Side-chain replacements in a minibinder against a Devosia electron transfer flavoprotein domain

The target was an electron transfer flavoprotein alpha/beta-subunit N-terminal domain-containing protein from an unclassified Devosia, with this sequence: MFELAAAKLVWDLDEVKTFDLRAQAVETALSAVEPGARLILALGEGSDSQKLASLLTANGFGRSILTLIENLGQGDEQLRSQMAEFFMLADVGRNAICAVSVVAVPQGAPTSNTTPGPWG

The starting design was a 72-residue minibinder: SKYGPFEFDLSAAEKKEIRAAFKKVKNSEKALIRLGREIKKSGSEDLYSFFFMLTPNQDVEVYDRVYDALNN

The site on the target ran from helical Lys8 and Leu9 into a loop bearing Val10 and Trp11, and across strands carrying Arg38, Ile65, Thr67 and Leu79 to Met83, with Glu77 in a neighbouring loop. All structures and binding outcomes here were computed, and none was measured. Each round altered the best design so far, called the incumbent.

Round 1. With lysine 15 to methionine, in the binder's first helix, predicted binding was higher. Lys15 had formed a salt bridge with target Glu77, whereas Met15 only grazed Glu77 and Leu79, and binder Tyr3 lost its packing on target Ile65. These contacts did not explain the gain, though exposed salt bridges often contribute little. Met15 was carried forward.

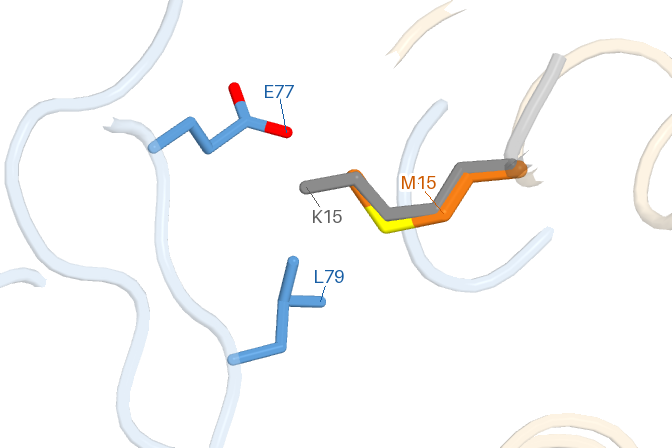
Lysine 15 to methionine near target Glu77 and Leu79, with the old side chain gray, the new one orange and target residues blue. In every panel, a dashed line is a polar contact in that particular model; a bond that most other predictions lack is treated as absent in the text.

Round 2. The tyrosine 63 to arginine variant, in the fourth helix, was predicted to bind far worse and was dropped. Tyr63 had no persistent target contact, and Arg63 merely brushed target Ile65 and Met83. Binder Asn57 and Val60 came off Ile65, and Pro5 off Gln82, suggesting that a charge beside this greasy patch disturbed the surrounding fit.

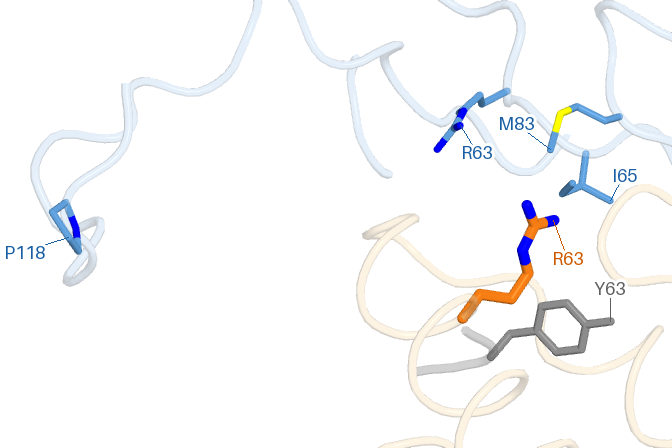
Binder tyrosine 63 to arginine, with the target's Arg63, Ile65, Met83 and Pro118.

Round 3. Modelled binding by the phenylalanine 6 to tyrosine variant trailed that of the incumbent. Either residue in this N-terminal loop position packed on target Ser81 and paired with it backbone to backbone, and binder Tyr3 even gained contact with target Phe86. The cost of the added hydroxyl was not evident from the contacts.

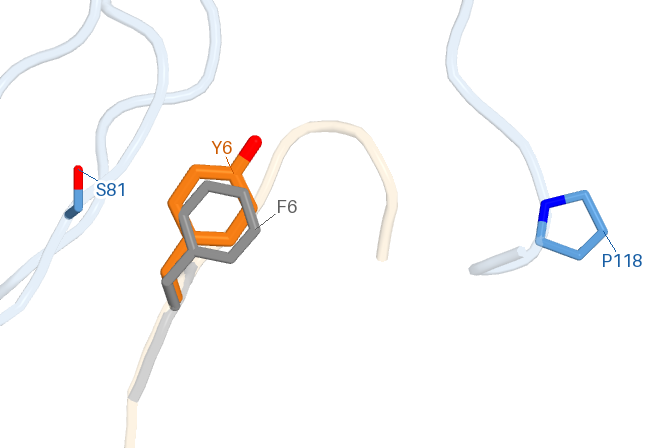
Phenylalanine 6 to tyrosine, with target Ser81 and Pro118.

Round 4. Tyrosine 3 to glutamate, in the same loop, gave a much worse predicted binder. Tyr3 had packed on target Met83, paired with its backbone and hydrogen-bonded to target Arg63; Glu3 only skimmed Phe86 and Met88. Binder Gly4 and Pro5 found new contacts, but Phe6 stopped packing on Ser81 and Met53 left Leu79 and Ser81. The aromatic ring had probably helped hold the loop in place.

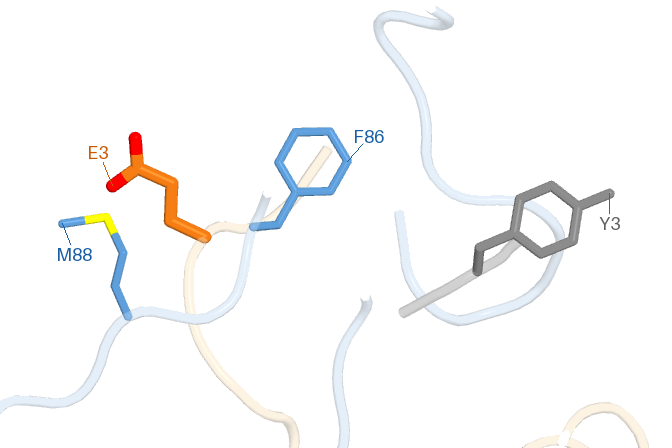
Tyrosine 3 to glutamate, with the old binder laid onto the new pose beside target Phe86 and Met88.

Round 5. The proline 56 to leucine variant, in the third helix, looked like a better binder than the incumbent in the models. Both residues packed on target Ile65, although binder Asn57 and Val60 now lost contact with it and Tyr3 lost its backbone pairing with target Met83. Leucine may have covered Ile65 better while suiting a helix more than proline did. Leu56 was kept.

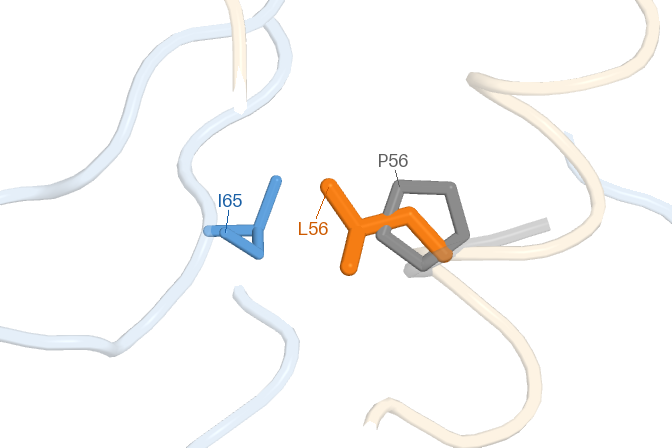
Proline 56 to leucine, with target Ile65.

Round 6. For leucine 47 to isoleucine, also in the third helix, computed binding held steady. Neither isomer made lasting contact with the target, so the interface had little reason to respond. Leu47 stayed.

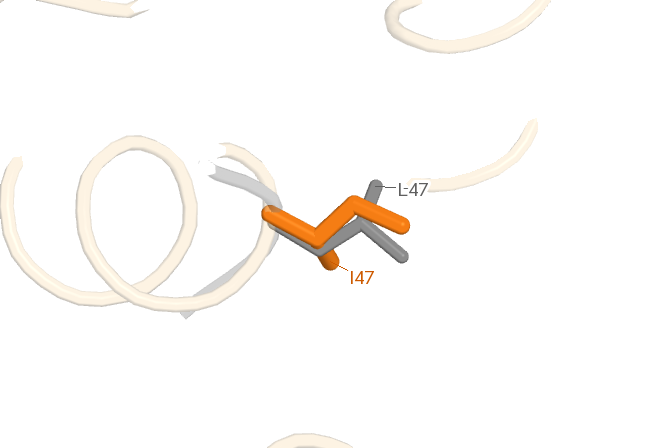
Leucine 47 to isoleucine, with no target residue close enough to draw.

Round 7. The variant combining glutamate 7 to serine with methionine 53 to valine was expected to bind worse and was set aside. Ser7 gave up a faint loop contact with target Arg80, and the shorter Val53, in the third helix, kept Ser81 but no longer reached Leu79. Binder Arg19 lost its hydrogen bond to target Lys8 and its salt bridge to Glu77, while Tyr3 and Asn57 gained hydrogen bonds to target Arg63 and Ser101, respectively. Neither replacement could be blamed alone.

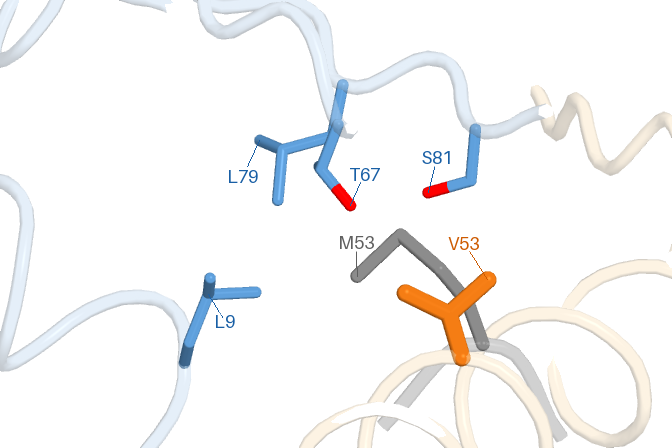
Methionine 53 to valine, with target Leu9, Thr67, Leu79 and Ser81.

Round 8. With phenylalanine 8 to valine and asparagine 57 to valine together, predicted binding surpassed that of the incumbent. In the loop, Val8 still packed on target Leu79 and added backbone pairing with it. In the third helix, Val57 traded asparagine's packing on Trp11 and hydrogen bond to Thr67 for packing on Leu9, while its backbone kept a bond to Trp11 and added another to Ser101. Binder Leu54 also reached target Val10. Compact hydrophobic groups plausibly let the backbones settle closer. Both were carried forward, with credit belonging to the pair.

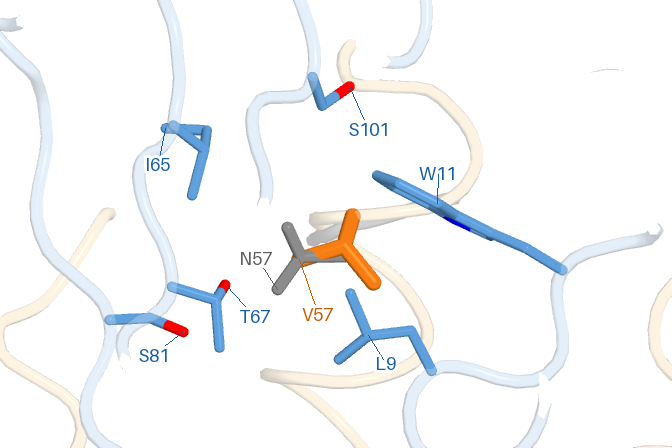
Asparagine 57 to valine, with target Leu9, Trp11, Ile65, Thr67, Ser81 and Ser101.

Round 9. Glutamate 45 to arginine, in the third helix, made a far worse binder by prediction. Glu45 had no regular target contact, and the variant could not be placed reliably on the target. The charge reversal may have upset the binder itself, but the contacts offered no explanation.

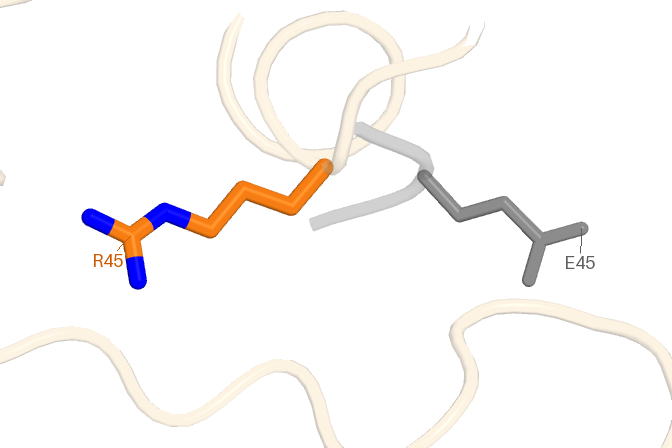
Glutamate 45 to arginine, laid onto the earlier design's pose, with no target residue near enough to draw.

Round 10. The variant pairing isoleucine 18 to methionine with glutamate 45 to arginine looked far weaker than the incumbent in the models, and its placement was uncertain. Ile18, in the first helix, had no steady hold on the target either. Since Arg45 alone had done similar damage, this showed only that Met18 did not rescue it.

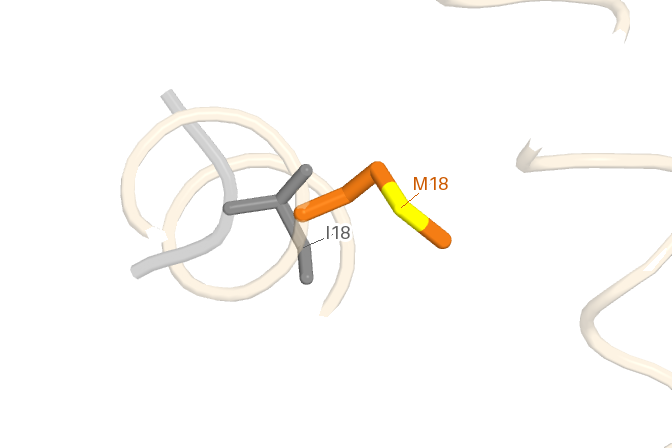
Isoleucine 18 to methionine, with no target residue in drawing range.

Round 11. For glutamate 7 to proline, predicted binding was much lower, and no trustworthy complex emerged. Glu7 had packed on target Arg80, between binder residues 6 and 8, which both paired with the target strand. Proline restricts the backbone and lacks an amide hydrogen, so it probably disrupted this strand-like stretch.

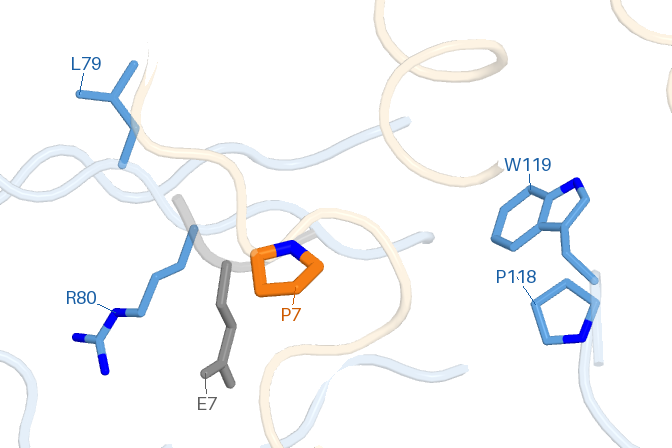
Glutamate 7 to proline, with target Leu79, Arg80, Pro118 and Trp119.

Round 12. The glutamine 58 to asparagine variant, in the third helix, showed neither gain nor loss in computed binding. The shorter amide still hydrogen-bonded to the backbone of target Leu9, and its own backbone still bonded to Arg38, though binder Lys26 stopped packing on target Val10. Either amide seemed adequate, and Gln58 remained.

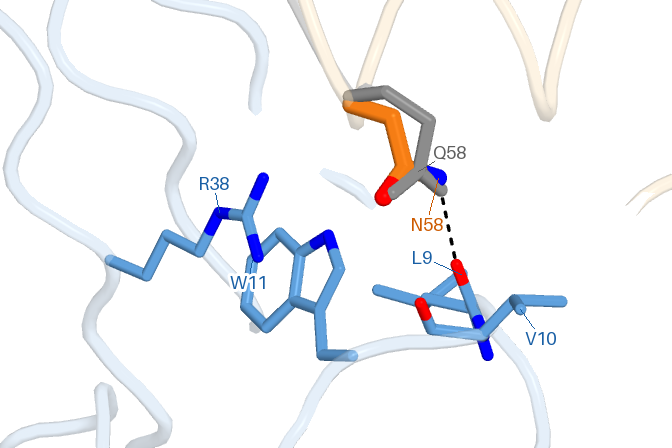
Glutamine 58 to asparagine, with target Leu9, Val10, Trp11 and Arg38.

Round 13. Expected binding by the lysine 23 to glutamate variant fell far behind that of the incumbent, with no dependable pose. Lys23 had packed on target Val10 from the first helix. Glutamate offers less hydrocarbon for such packing and reverses the charge, and either difference could have mattered.

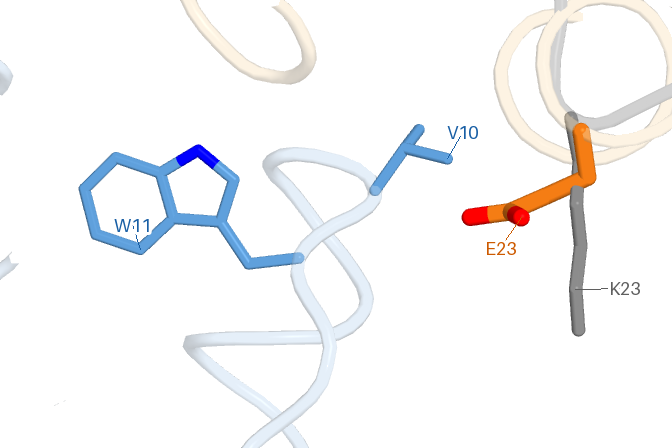
Lysine 23 to glutamate, laid onto the earlier design's pose beside target Val10 and Trp11.

Round 14. Methionine 53 to leucine yielded a much poorer predicted binder, which could not be positioned with confidence. Met53 had lain against target Leu79 and Ser81. As leucine is also hydrophobic, the spot probably needed methionine's slim, flexible shape, a reading consistent with branched Val53 in round 7.

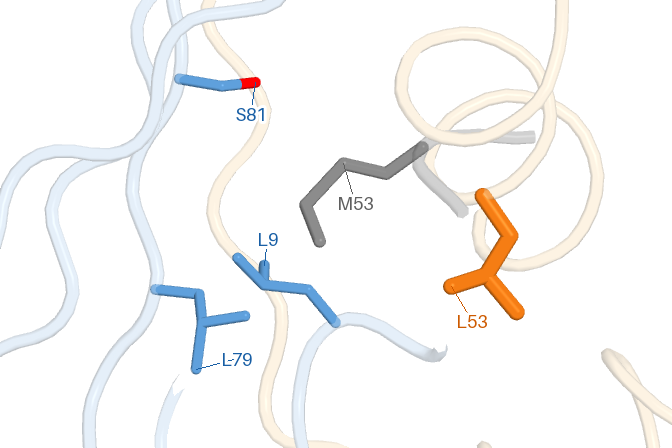
Methionine 53 to leucine, with target Leu9, Leu79 and Ser81.

Round 15. The variant with arginine 19 to alanine and valine 57 to isoleucine looked far worse than the incumbent computationally and found no convincing pose. From the first helix, Arg19 had packed on target Lys8 and Val10, bonded to the Lys8 backbone despite their like charges, and formed a salt bridge with Glu77. Alanine could do little of this, and isoleucine may have crowded target Leu9, but the effects were not separated.

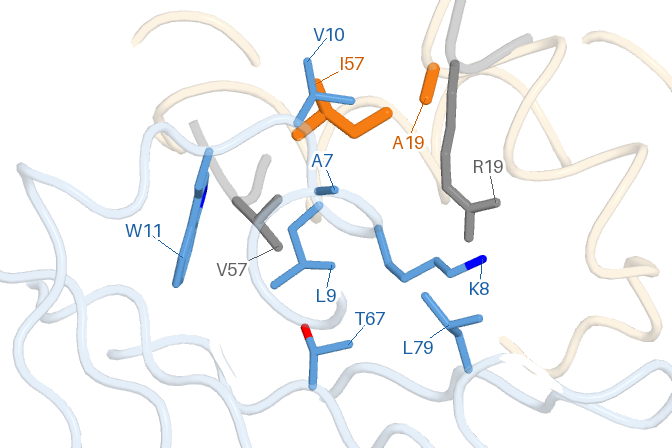
Valine 57 to isoleucine and arginine 19 to alanine, laid onto the earlier design's pose beside target Ala7 to Trp11, Thr67 and Leu79.

Round 16. For glutamate 7 to aspartate, modelled binding was essentially unchanged. Asp7 kept the negative charge and the packing on target Arg80, and its new hydrogen bond to Gln78 brought no evident benefit. Glu7 was retained.

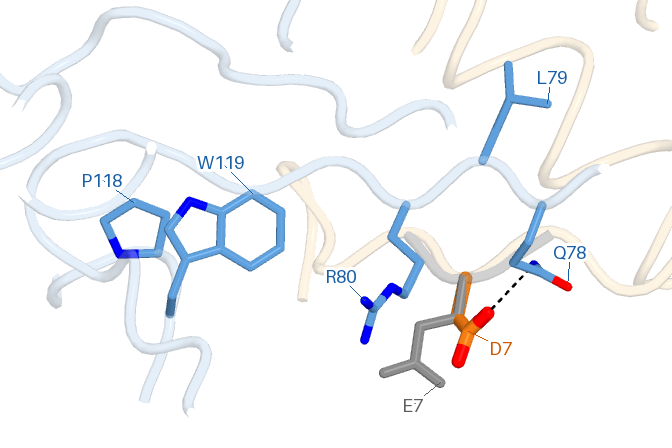
Glutamate 7 to aspartate, with target Gln78, Leu79, Arg80, Pro118 and Trp119.

Round 17. The methionine 15 to glutamate variant was predicted to bind worse and was discarded. Where methionine had lightly touched target Glu77 and Leu79, Glu15 put a negative charge beside Glu77, and binder Arg19 lost its salt bridge to that residue. Repulsion was a likely cause, although neutral methionine had also outperformed positive lysine here.

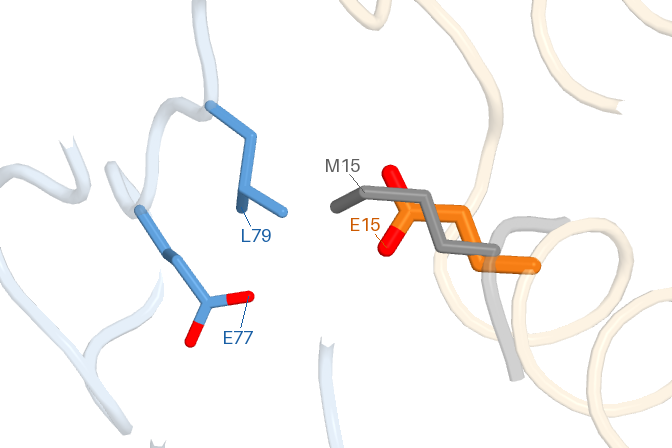
Methionine 15 to glutamate, with target Glu77 and Leu79.

Round 18. Predicted binding by the leucine 56 to tyrosine variant lagged behind that of the incumbent. Tyr56 still packed on target Ile65, but neighbouring binder Val57 lost its packing on target Leu9. The larger ring may have nudged the helix away, and Leu56 stayed.

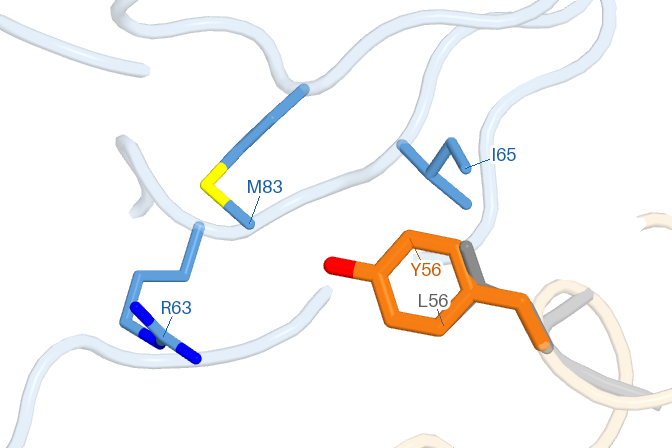
Leucine 56 to tyrosine, with target Arg63, Ile65 and Met83.

The best design overall came from round 8 and carried Val8, Met15, Leu56 and Val57. It was predicted to bind far better than the start, with a confidently modelled interface: SKYGPFEVDLSAAEMKEIRAAFKKVKNSEKALIRLGREIKKSGSEDLYSFFFMLTLVQDVEVYDRVYDALNN

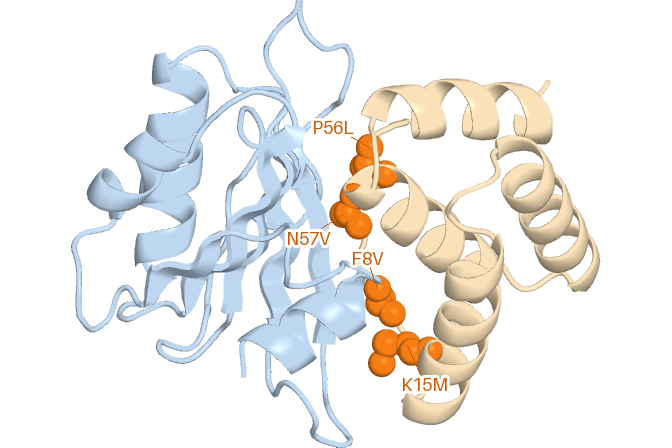
The whole final complex, with the target pale blue, the binder pale orange and side chains that differ from the start as orange spheres.

For this target, the predictions favored a binder loop that paired its backbone with target Leu79 and Ser81, with Tyr3 on Met83, phenylalanine at 6 and either acidic residue at 7. From the third helix they favored flexible Met53 over target Leu79 and Ser81, medium-sized Leu56 on Ile65, and an amide at 58 reaching the Leu9 backbone. Small hydrophobic valines at 8 and 57 were favored as a pair. The preferred design also surrounded target Val10 with Arg19, Phe22, Lys23, Lys26 and Leu54, and placed neutral Met15 near Glu77. The predictions argued against proline at binder position 7, tyrosine at 6 or 56, leucine at 53, glutamate at 3, 15 or 23, and arginine at 45 or 63, even though the original residues at those last two positions made no steady contact with the target.